Side-chain swaps in a minibinder against EspC

The target is the excreted virulence factor EspC (type VII ESX, diderm) from Nocardia.

Target sequence: MVDGAQPAAQLQVNPQALQTFANNLGAEAGLIRGLNIGNGFNPAVSALRGTPFGNSAGRATDLTNQCLQRIADRLEKVAQSTRTAAGAYEVAENDFAARLRTIALELP

Starting binder: MLKEIKKIFKELLELAETNPDIQFAEIIQDGAKTSPDPKVAKKGFSPAFKVLKKIKKKLKKFKKEFEKIEKKMKKKAKKKKKKKKK

Backbone model:
Amino acid sequence: MVDGAQPAAQLQVNPQALQTFANNLGAEAGLIRGLNIGNGFNPAVSALRGTPFGNSAGRATDLTNQCLQRIADRLEKVAQSTRTAAGAYEVAENDFAARLRTIALELP
Amino acid sequence: MLKEIKKIFKELLELAETNPDIQFAEIIQDGAKTSPDPKVAKKGFSPAFKVLKKIKKKLKKFKKEFEKIEKKMKKKAKKKKKKKKK
């Protein structure tokens, strides 16, 4: 019986897709964690010196950097959870392949 | 497990889009328009806001990519279920 054959590569190996996605998330978390928006806001703090907004610009800088650290932390949690999921699916996929080999050996 | 990842991703986007700390920085930028030199003040904020905008766009792209992966995995699970029931 002719089945619609798909190459194994076209079945998108979901553990590898999750692994690649997790790697991308971890890399982005590292980039965000290394950011210091304080350098970006410092020219604004200087330009606002002598106005009511000078101290508020400094506070905005600190709060924004804290928010970026929280974003990086949560993105790292997503990356770790995705890595764990990828590992679980890889084990399940390997078990499935082993069952198929057993069935093939039992067929005439 | 994918459900927990989805929840954390939703919280991450909410943090990036509705965070009061980022909103405070935007309010300060708007207030700087009334300063004696609003062009210099605006130029001082611009590089930092460009970085924040890029981060927000990247997070949205990551969420869309995760949703595509989740969809493909649900399709694969349904096919596996149909083979079992045969």
């Amino acid at each position: 019986m002719v089945d619609g054959a798909q190459p194994a590569a076209q079945l998108q190996v979901n553990p590898q897709a999750l692994q690649t996605f997790a790697n991308n998330l971890g890399a982005e978390a590292g980039l965000i964690r290394g950011l210091n928006i304080g350098n970006g806001f410092n020219p604004a703090v200087s330009a606002l010196r002598g106005t009511p907004f000078g101290n508020s610009a400094g506070r905005a800088t600190d709060l924004t950097n804290q928010c970026l650290q929280r974003i990086a932390d949560r993105l790292e949690k997503v990356a770790q959870s995705t890595r764990t999921a990828a590992g679980a699916y890889e084990v399940a996929e390997n078990d499935f392949a082993a069952r198929l080999r057993t069935i093939a050996l039992e067929l005439p | 497990m994918l459900k927990e990842i989805k929840k954390i991703f939703k919280e991450l986007l909410e943090l990036a889009e509705t965070n009061p700390d980022i909103q405070f920085a935007e309010i300060i930028q708007d207030g700087a328009k009334t300063s004696p030199d609003p062009k210099v003040a605006k130029k001082g904020f611009s590089p930092a806001f460009k970085v924040l905008k890029k981060i927000k766009k990247k997070l949205k792209k990551f969420k869309k990519e995760f949703e595509k992966i989740e969809k493909k995995m649900k399709k694969k699970a349904k096919k596996k279920k149909k083979k079992k029931k045969k």

All structures and binding outcomes here were computed, not measured.

1. Against the starting design, which served as the first template, the binder swaps F9W, L12M and P36T likely lost on binding. In the binder's first helix, F9 had rested on target F21, L25 and V78, and L12 on target I71 and L75, while P36 in a loop had no stable partner. The candidate could not be placed reliably, so crowding by tryptophan was only a possible explanation.

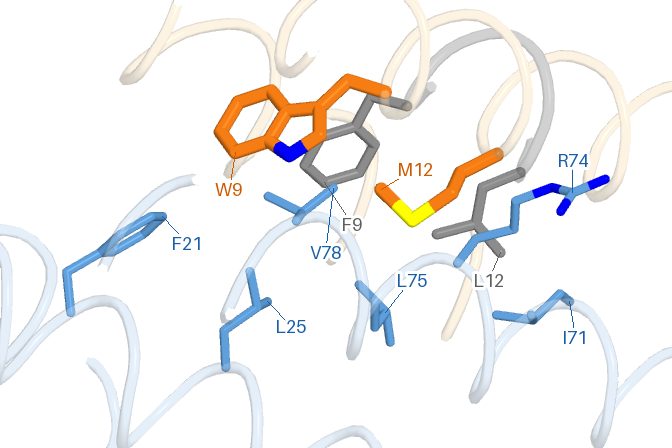
Swaps L12M and F9W, with old side chains in gray, new ones in orange, and target residues including F21, L25, I71 and L75 in blue. The close-ups each come from a single predicted structure, whose polar contacts are dashed; the text follows the consensus of the predictions, so the two can differ.

2. Following F45I, E65M and I69L in the third helix, predicted binding was reduced. F45 had touched target F41 and A57, while E65 and I69 both met target F21. No trustworthy complex emerged to show which swap mattered.

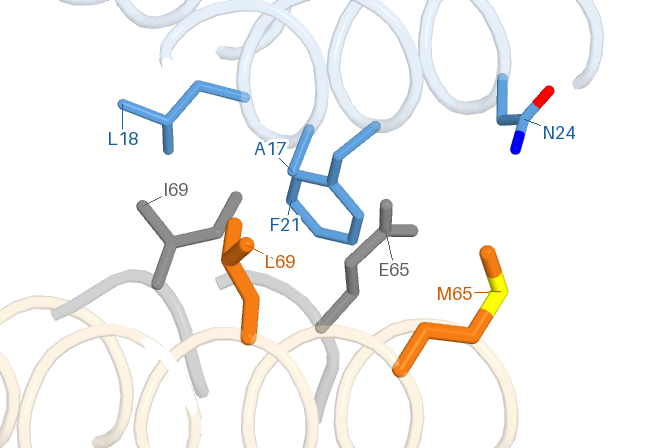
I69L and E65M beside target A17, L18, F21 and N24.

3. Relative to the template, L12F, E65D and K80H weakened the modelled association. The swaps enlarged the side chain facing target I71 and L75, shortened the one on target F21, and replaced a lysine that grazed target F96. Again, the binder's placement was too uncertain to interpret.

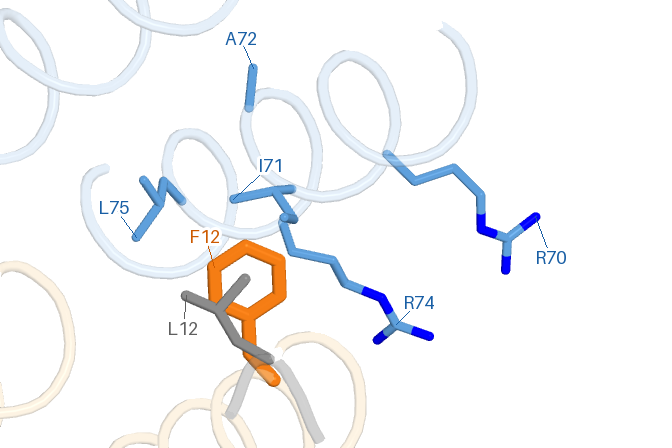
L12F with target R70, I71, R74 and L75.

4. The L12M, L15A and A32D candidate underperformed the template in predicted binding. L15 had covered target R70 and I71, and A32 lay at the edge of target F53. Removing hydrophobic surface and putting charge near a ring may both have hurt, though there was no dependable structure to check.

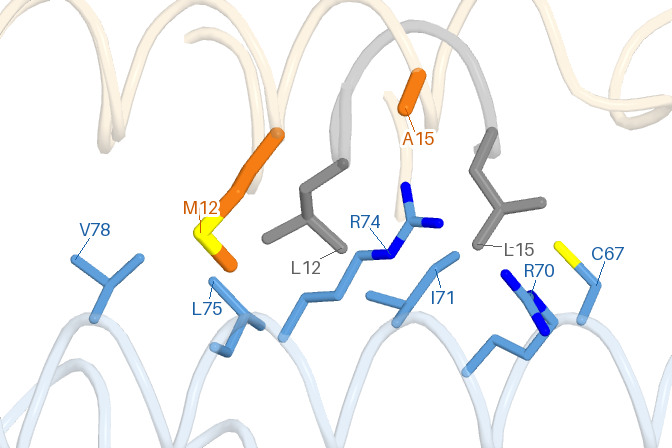
L12M and L15A with target C67, R70, I71 and L75.

5. With G44V, I55V and F62D, predicted affinity increased, and this candidate became the template. In the third helix, V44 supplied a side chain that reached target F53, and V55 kept target I32 while adding I71. D62 still touched target F21 and L25 but sat near the like charge of target E28, which lost its salt bridge to binder K58. The added hydrophobic contacts plausibly outweighed that cost.

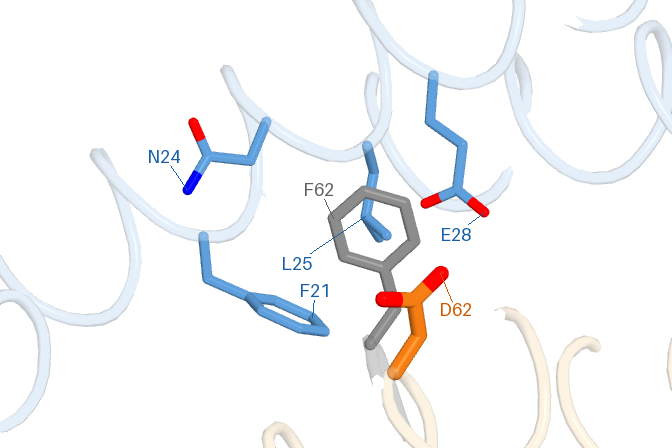
F62D with target F21, N24, L25 and E28.

6. Against the template, L15F, V40L and A48I likely won on binding, and all were carried forward. F15 extended from target R70 and I71 to R74, L40 settled on target F53, and I48 reached target A60 as well as T64. The larger hydrophobic side chains probably filled the interface better, although none was tested alone.

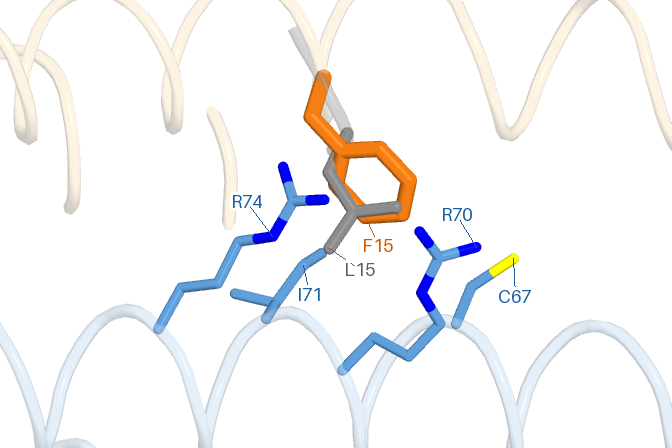
L15F with target C67, R70, I71 and R74.

7. Following F9M, F45L and D62Y, computed binding fell, and the template stayed. Y62 hydrogen-bonded to target E28 in place of a charge repulsion. However, M9 lost target F21 and L25, and L45 lost target F53 and A60. Giving up those phenylalanine rings seemed to cost more than the tyrosine returned.

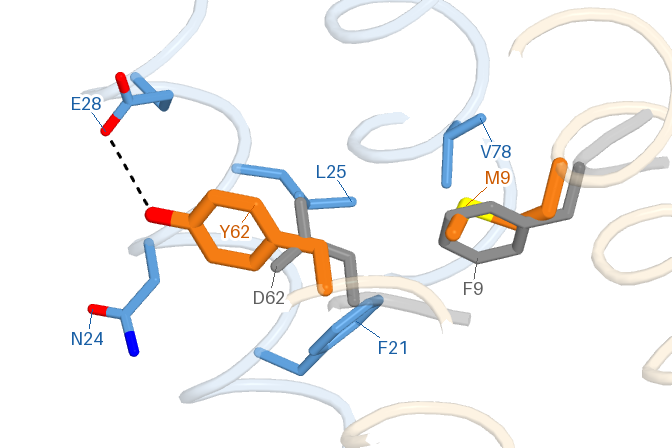
D62Y and F9M with target F21, L25, E28 and V78.

8. Relative to the template, F24M, P36D and I69L left the predicted association about the same and were not kept. L69 met target L18 and F21 just as isoleucine had. M24 traded target L63 and T64 for A60, and D36 let go of target F53. A new contact between binder F15 and target C67 may have offset the losses.

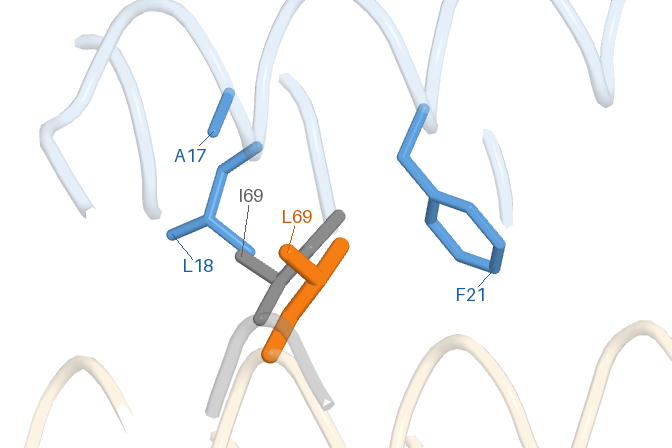
I69L with target A17, L18 and F21.

9. The G31L, S35T and M73F candidate outperformed the template in modelled binding and replaced it. In the second helix, L31 lay against target F53, S56 and A57, where glycine had offered almost nothing. T35 stayed on target F53. Far along the third helix, F73 added target V13 to N14, L18 and Y89. Extra nonpolar surface at either site could explain the gain.

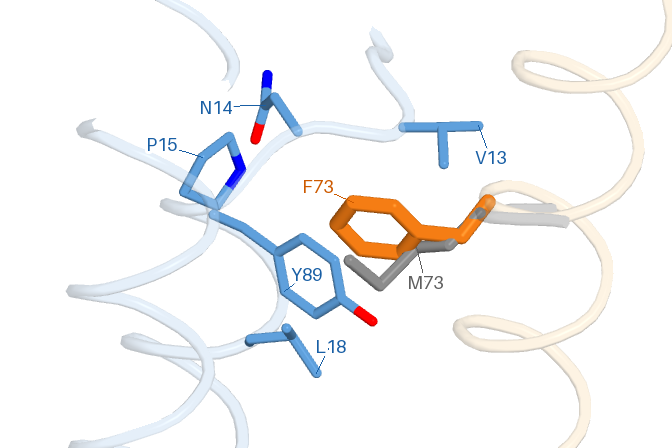
M73F with target V13, N14, L18 and Y89.

10. With T34N, K79A and K86S, expected affinity rose, giving a new template. N34 touched target P52 and F53 as threonine had, and neither A79 nor S86 held a steady contact, so local contacts did not explain the result. Elsewhere the first helix changed partners: F9 gained target A60, L12 moved from target I71 to T64, and A16 met target C67.

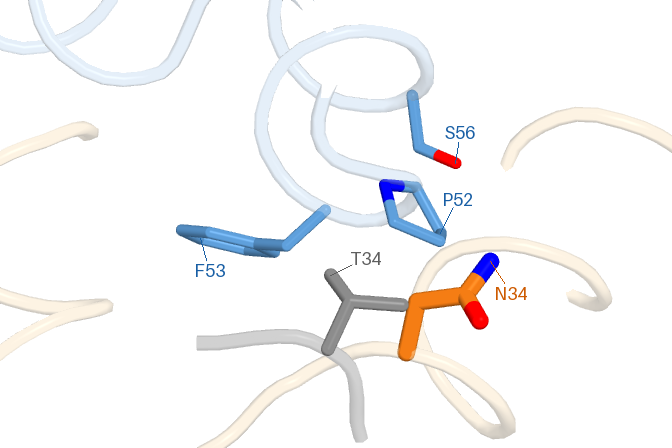
T34N with target P52, F53 and S56.

11. Against the template, F15Y, I48T and L59Y likely lost on binding by a wide margin and were dropped. Y15 lost target P108 and a backbone hydrogen bond with target R74. T48 moved from target T61 to T64, and Y59 kept target L75 but lost I71 and P108. Each swap added a hydroxyl, which is costly to bury without a partner and may have suited these sites poorly.

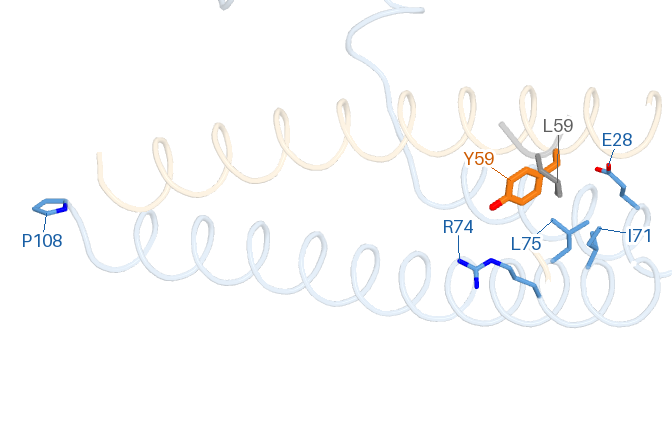
L59Y with target E28, I71, L75 and P108.

12. Following I27Q, D30R and V55I, predicted binding was sharply reduced, so the template stood. I27 had spanned target R59, A60 and L63, whereas Q27 kept only the last. R30 removed the salt bridge to target R59, replacing a complementary charge with a like one. I55 exchanged target L68 for I32, and the whole binder shifted. Losing the hold around target R59 was a plausible cause.

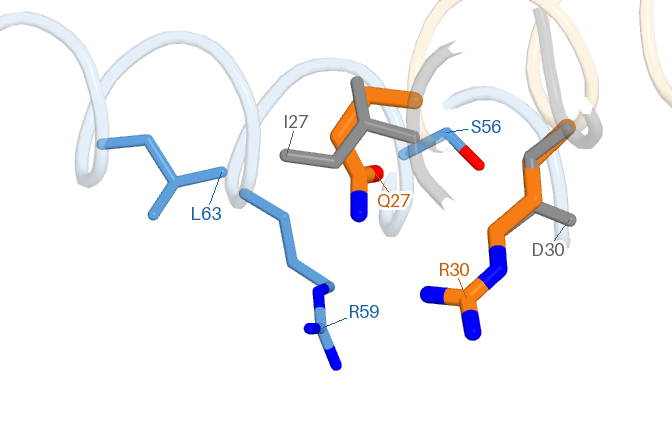
I27Q and D30R with target S56, R59 and L63, the old binder overlaid on the new pose.

13. Relative to the template, N34G, L40Y and E65D greatly weakened the computed association and were discarded. G34 gave up target P52 and F53, while Y40 kept target F53 and added L48, and D65 stayed on target F21. The binder moved, pulling F9 and L12 off target A60, T64 and C67. Glycine's flexibility or tyrosine's bulk may have unsettled the cluster around target F53.

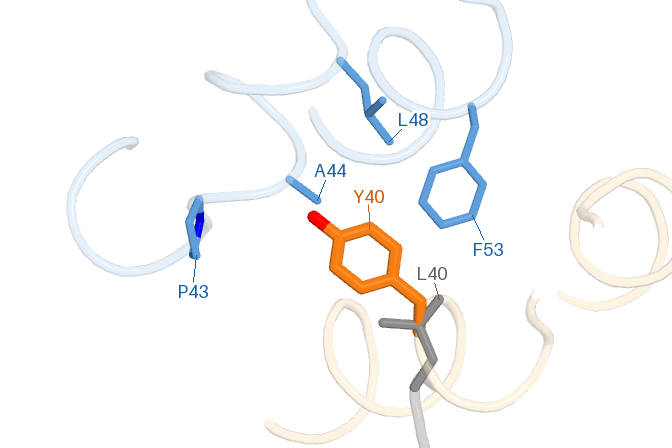
L40Y with target P43, A44, L48 and F53, the old binder overlaid on the new pose.

14. The T35W, I48R and F73A candidate fell far short of the template in predicted binding and was set aside. W35 remained on target F53, but R48 left target T61 for I37. F73 had nestled among target L18, Y89, F96 and L100, while A73 touched target V13, F96 and A97. Removing that ring and adding charge at a hydrophobic position were both reasonable suspects.

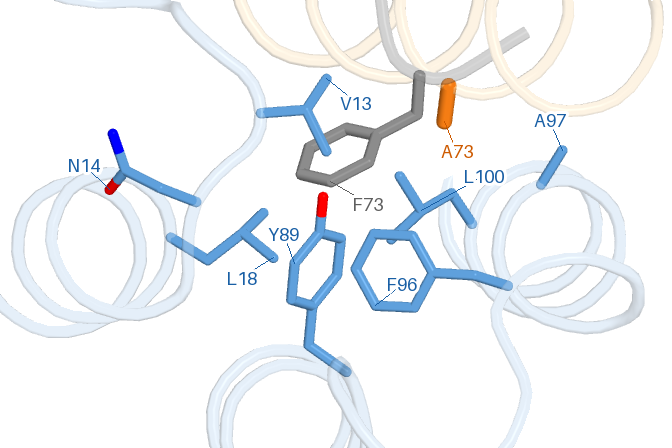
F73A with target V13, L18, Y89, F96 and L100.

15. With E14Q, A16L and K43L, modelled affinity decreased, and the template held. Q14 had no lasting contact, L43 gained target N42 and V45, and L16 met target I71 instead of C67. The binder shifted, and F9 and L12 again lost target A60, T64 and C67. Leucine may have been too large for the space that A16 occupied.

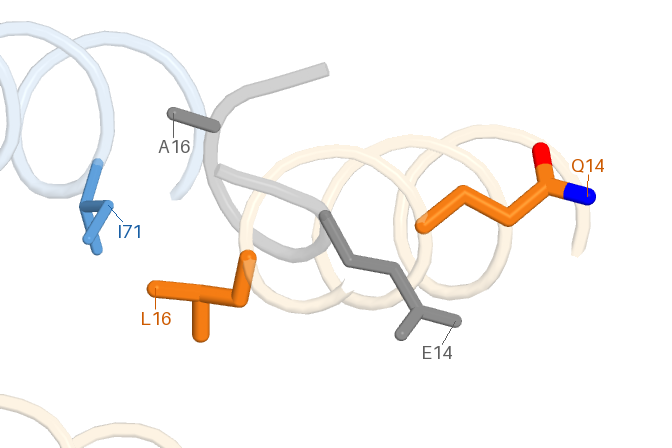
A16L and E14Q with target I71, the old binder overlaid on the new pose.

16. Against the template, Q23T, E26I and I27S likely lost on binding and were not retained. T23 gained a firmer contact with target L63, and I26 found no steady partner. S27 only brushed target R59 and L63. Together with candidate 12, this suggested that binder position 27 needed a sizeable hydrophobic side chain.

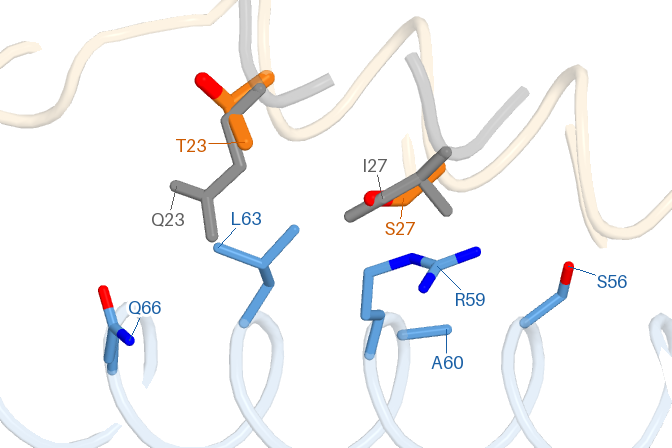
I27S and Q23T with target R59, A60, L63 and Q66.

17. Following D30N, K63A and E67D, expected binding declined, leaving the template in place. Asparagine kept roughly the shape of aspartate but lacked its charge, and the salt bridge to target R59 disappeared. Binder K63 and E67 had made only glancing contacts. That pointed toward position 30, although the binder also shifted and the swap was not isolated.

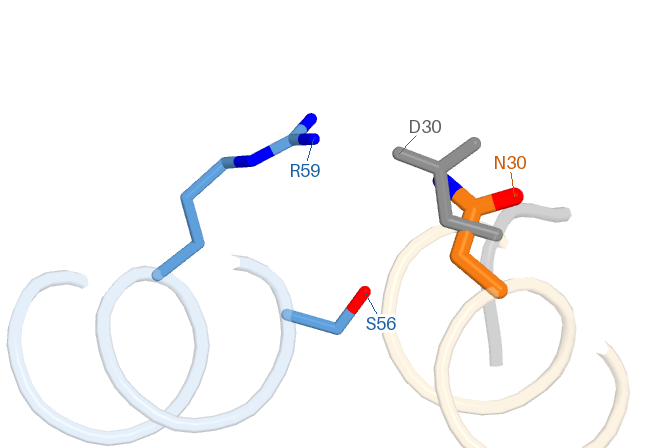
D30N with target S56 and R59.

18. Relative to the template, E26D, P47L and F73Y weakened the predicted association and were not adopted. D26 had no stable contact, and L47 gained target I37, G40 and F41. Y73 hydrogen-bonded to target E93 and kept Y89, but lost target L18, F96 and L100 as the binder shifted. The new polar bond apparently did not repay the lost hydrophobic contacts.

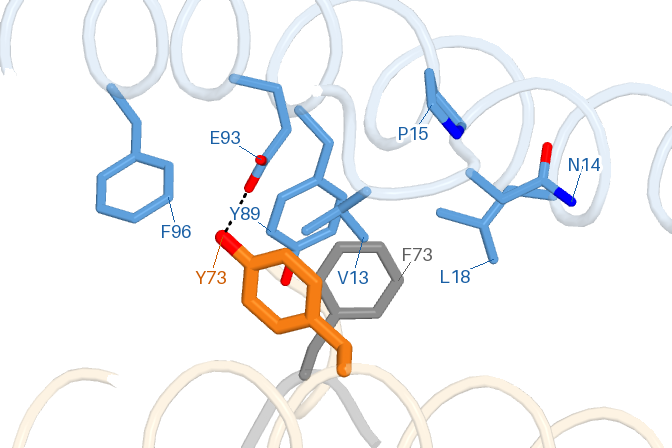
F73Y with target L18, Y89, E93 and F96.

The best design overall was candidate 10, with a confidently modelled interface and far better predicted binding than the start. It carried L15F, G31L, T34N, S35T, V40L, G44V, A48I, I55V, F62D, M73F, K79A and K86S.

Final binder: MLKEIKKIFKELLEFAETNPDIQFAEIIQDLAKNTPDPKLAKKVFSPIFKVLKKVKKKLKKDKKEFEKIEKKFKKKAKAKKKKKKS

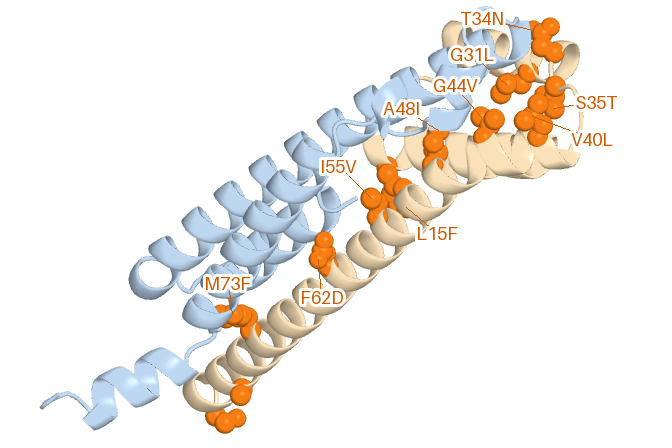
The final complex, with the target in pale blue, the binder in pale orange, and side chains that differ from the start as orange spheres.

Because the swaps came in groups, the preferences of single positions remain inferences. The predictions favored broad hydrophobic coverage along the target's helices. Binder L31, L40, V44 and F45 gathered around target F53, helped by N34, T35 and P36. Binder F9, L12, A16, I27 and I48 covered the target stretch from R59 to C67, while F15 and L59 shared target I71 and P108. Farther along, binder F66 and I69 met target F21, and F73 sat among target L18, Y89, F96 and L100.

The predictions also favored an acid at binder position 30, paired with target R59. Other modelled salt bridges joined binder E17, E70 and K80 to target R74, R101 and E93, respectively.

For this target, the predictions favored keeping phenylalanine at binder positions 9, 15, 45 and 73, aliphatic side chains at 27, 31, 40, 44, 48 and 59, and compact ones at 16 and 55. They argued against polar residues at 27 or 48, losing the negative charge at 30, glycine at 34, and tyrosine at 15, 40, 59 or 73.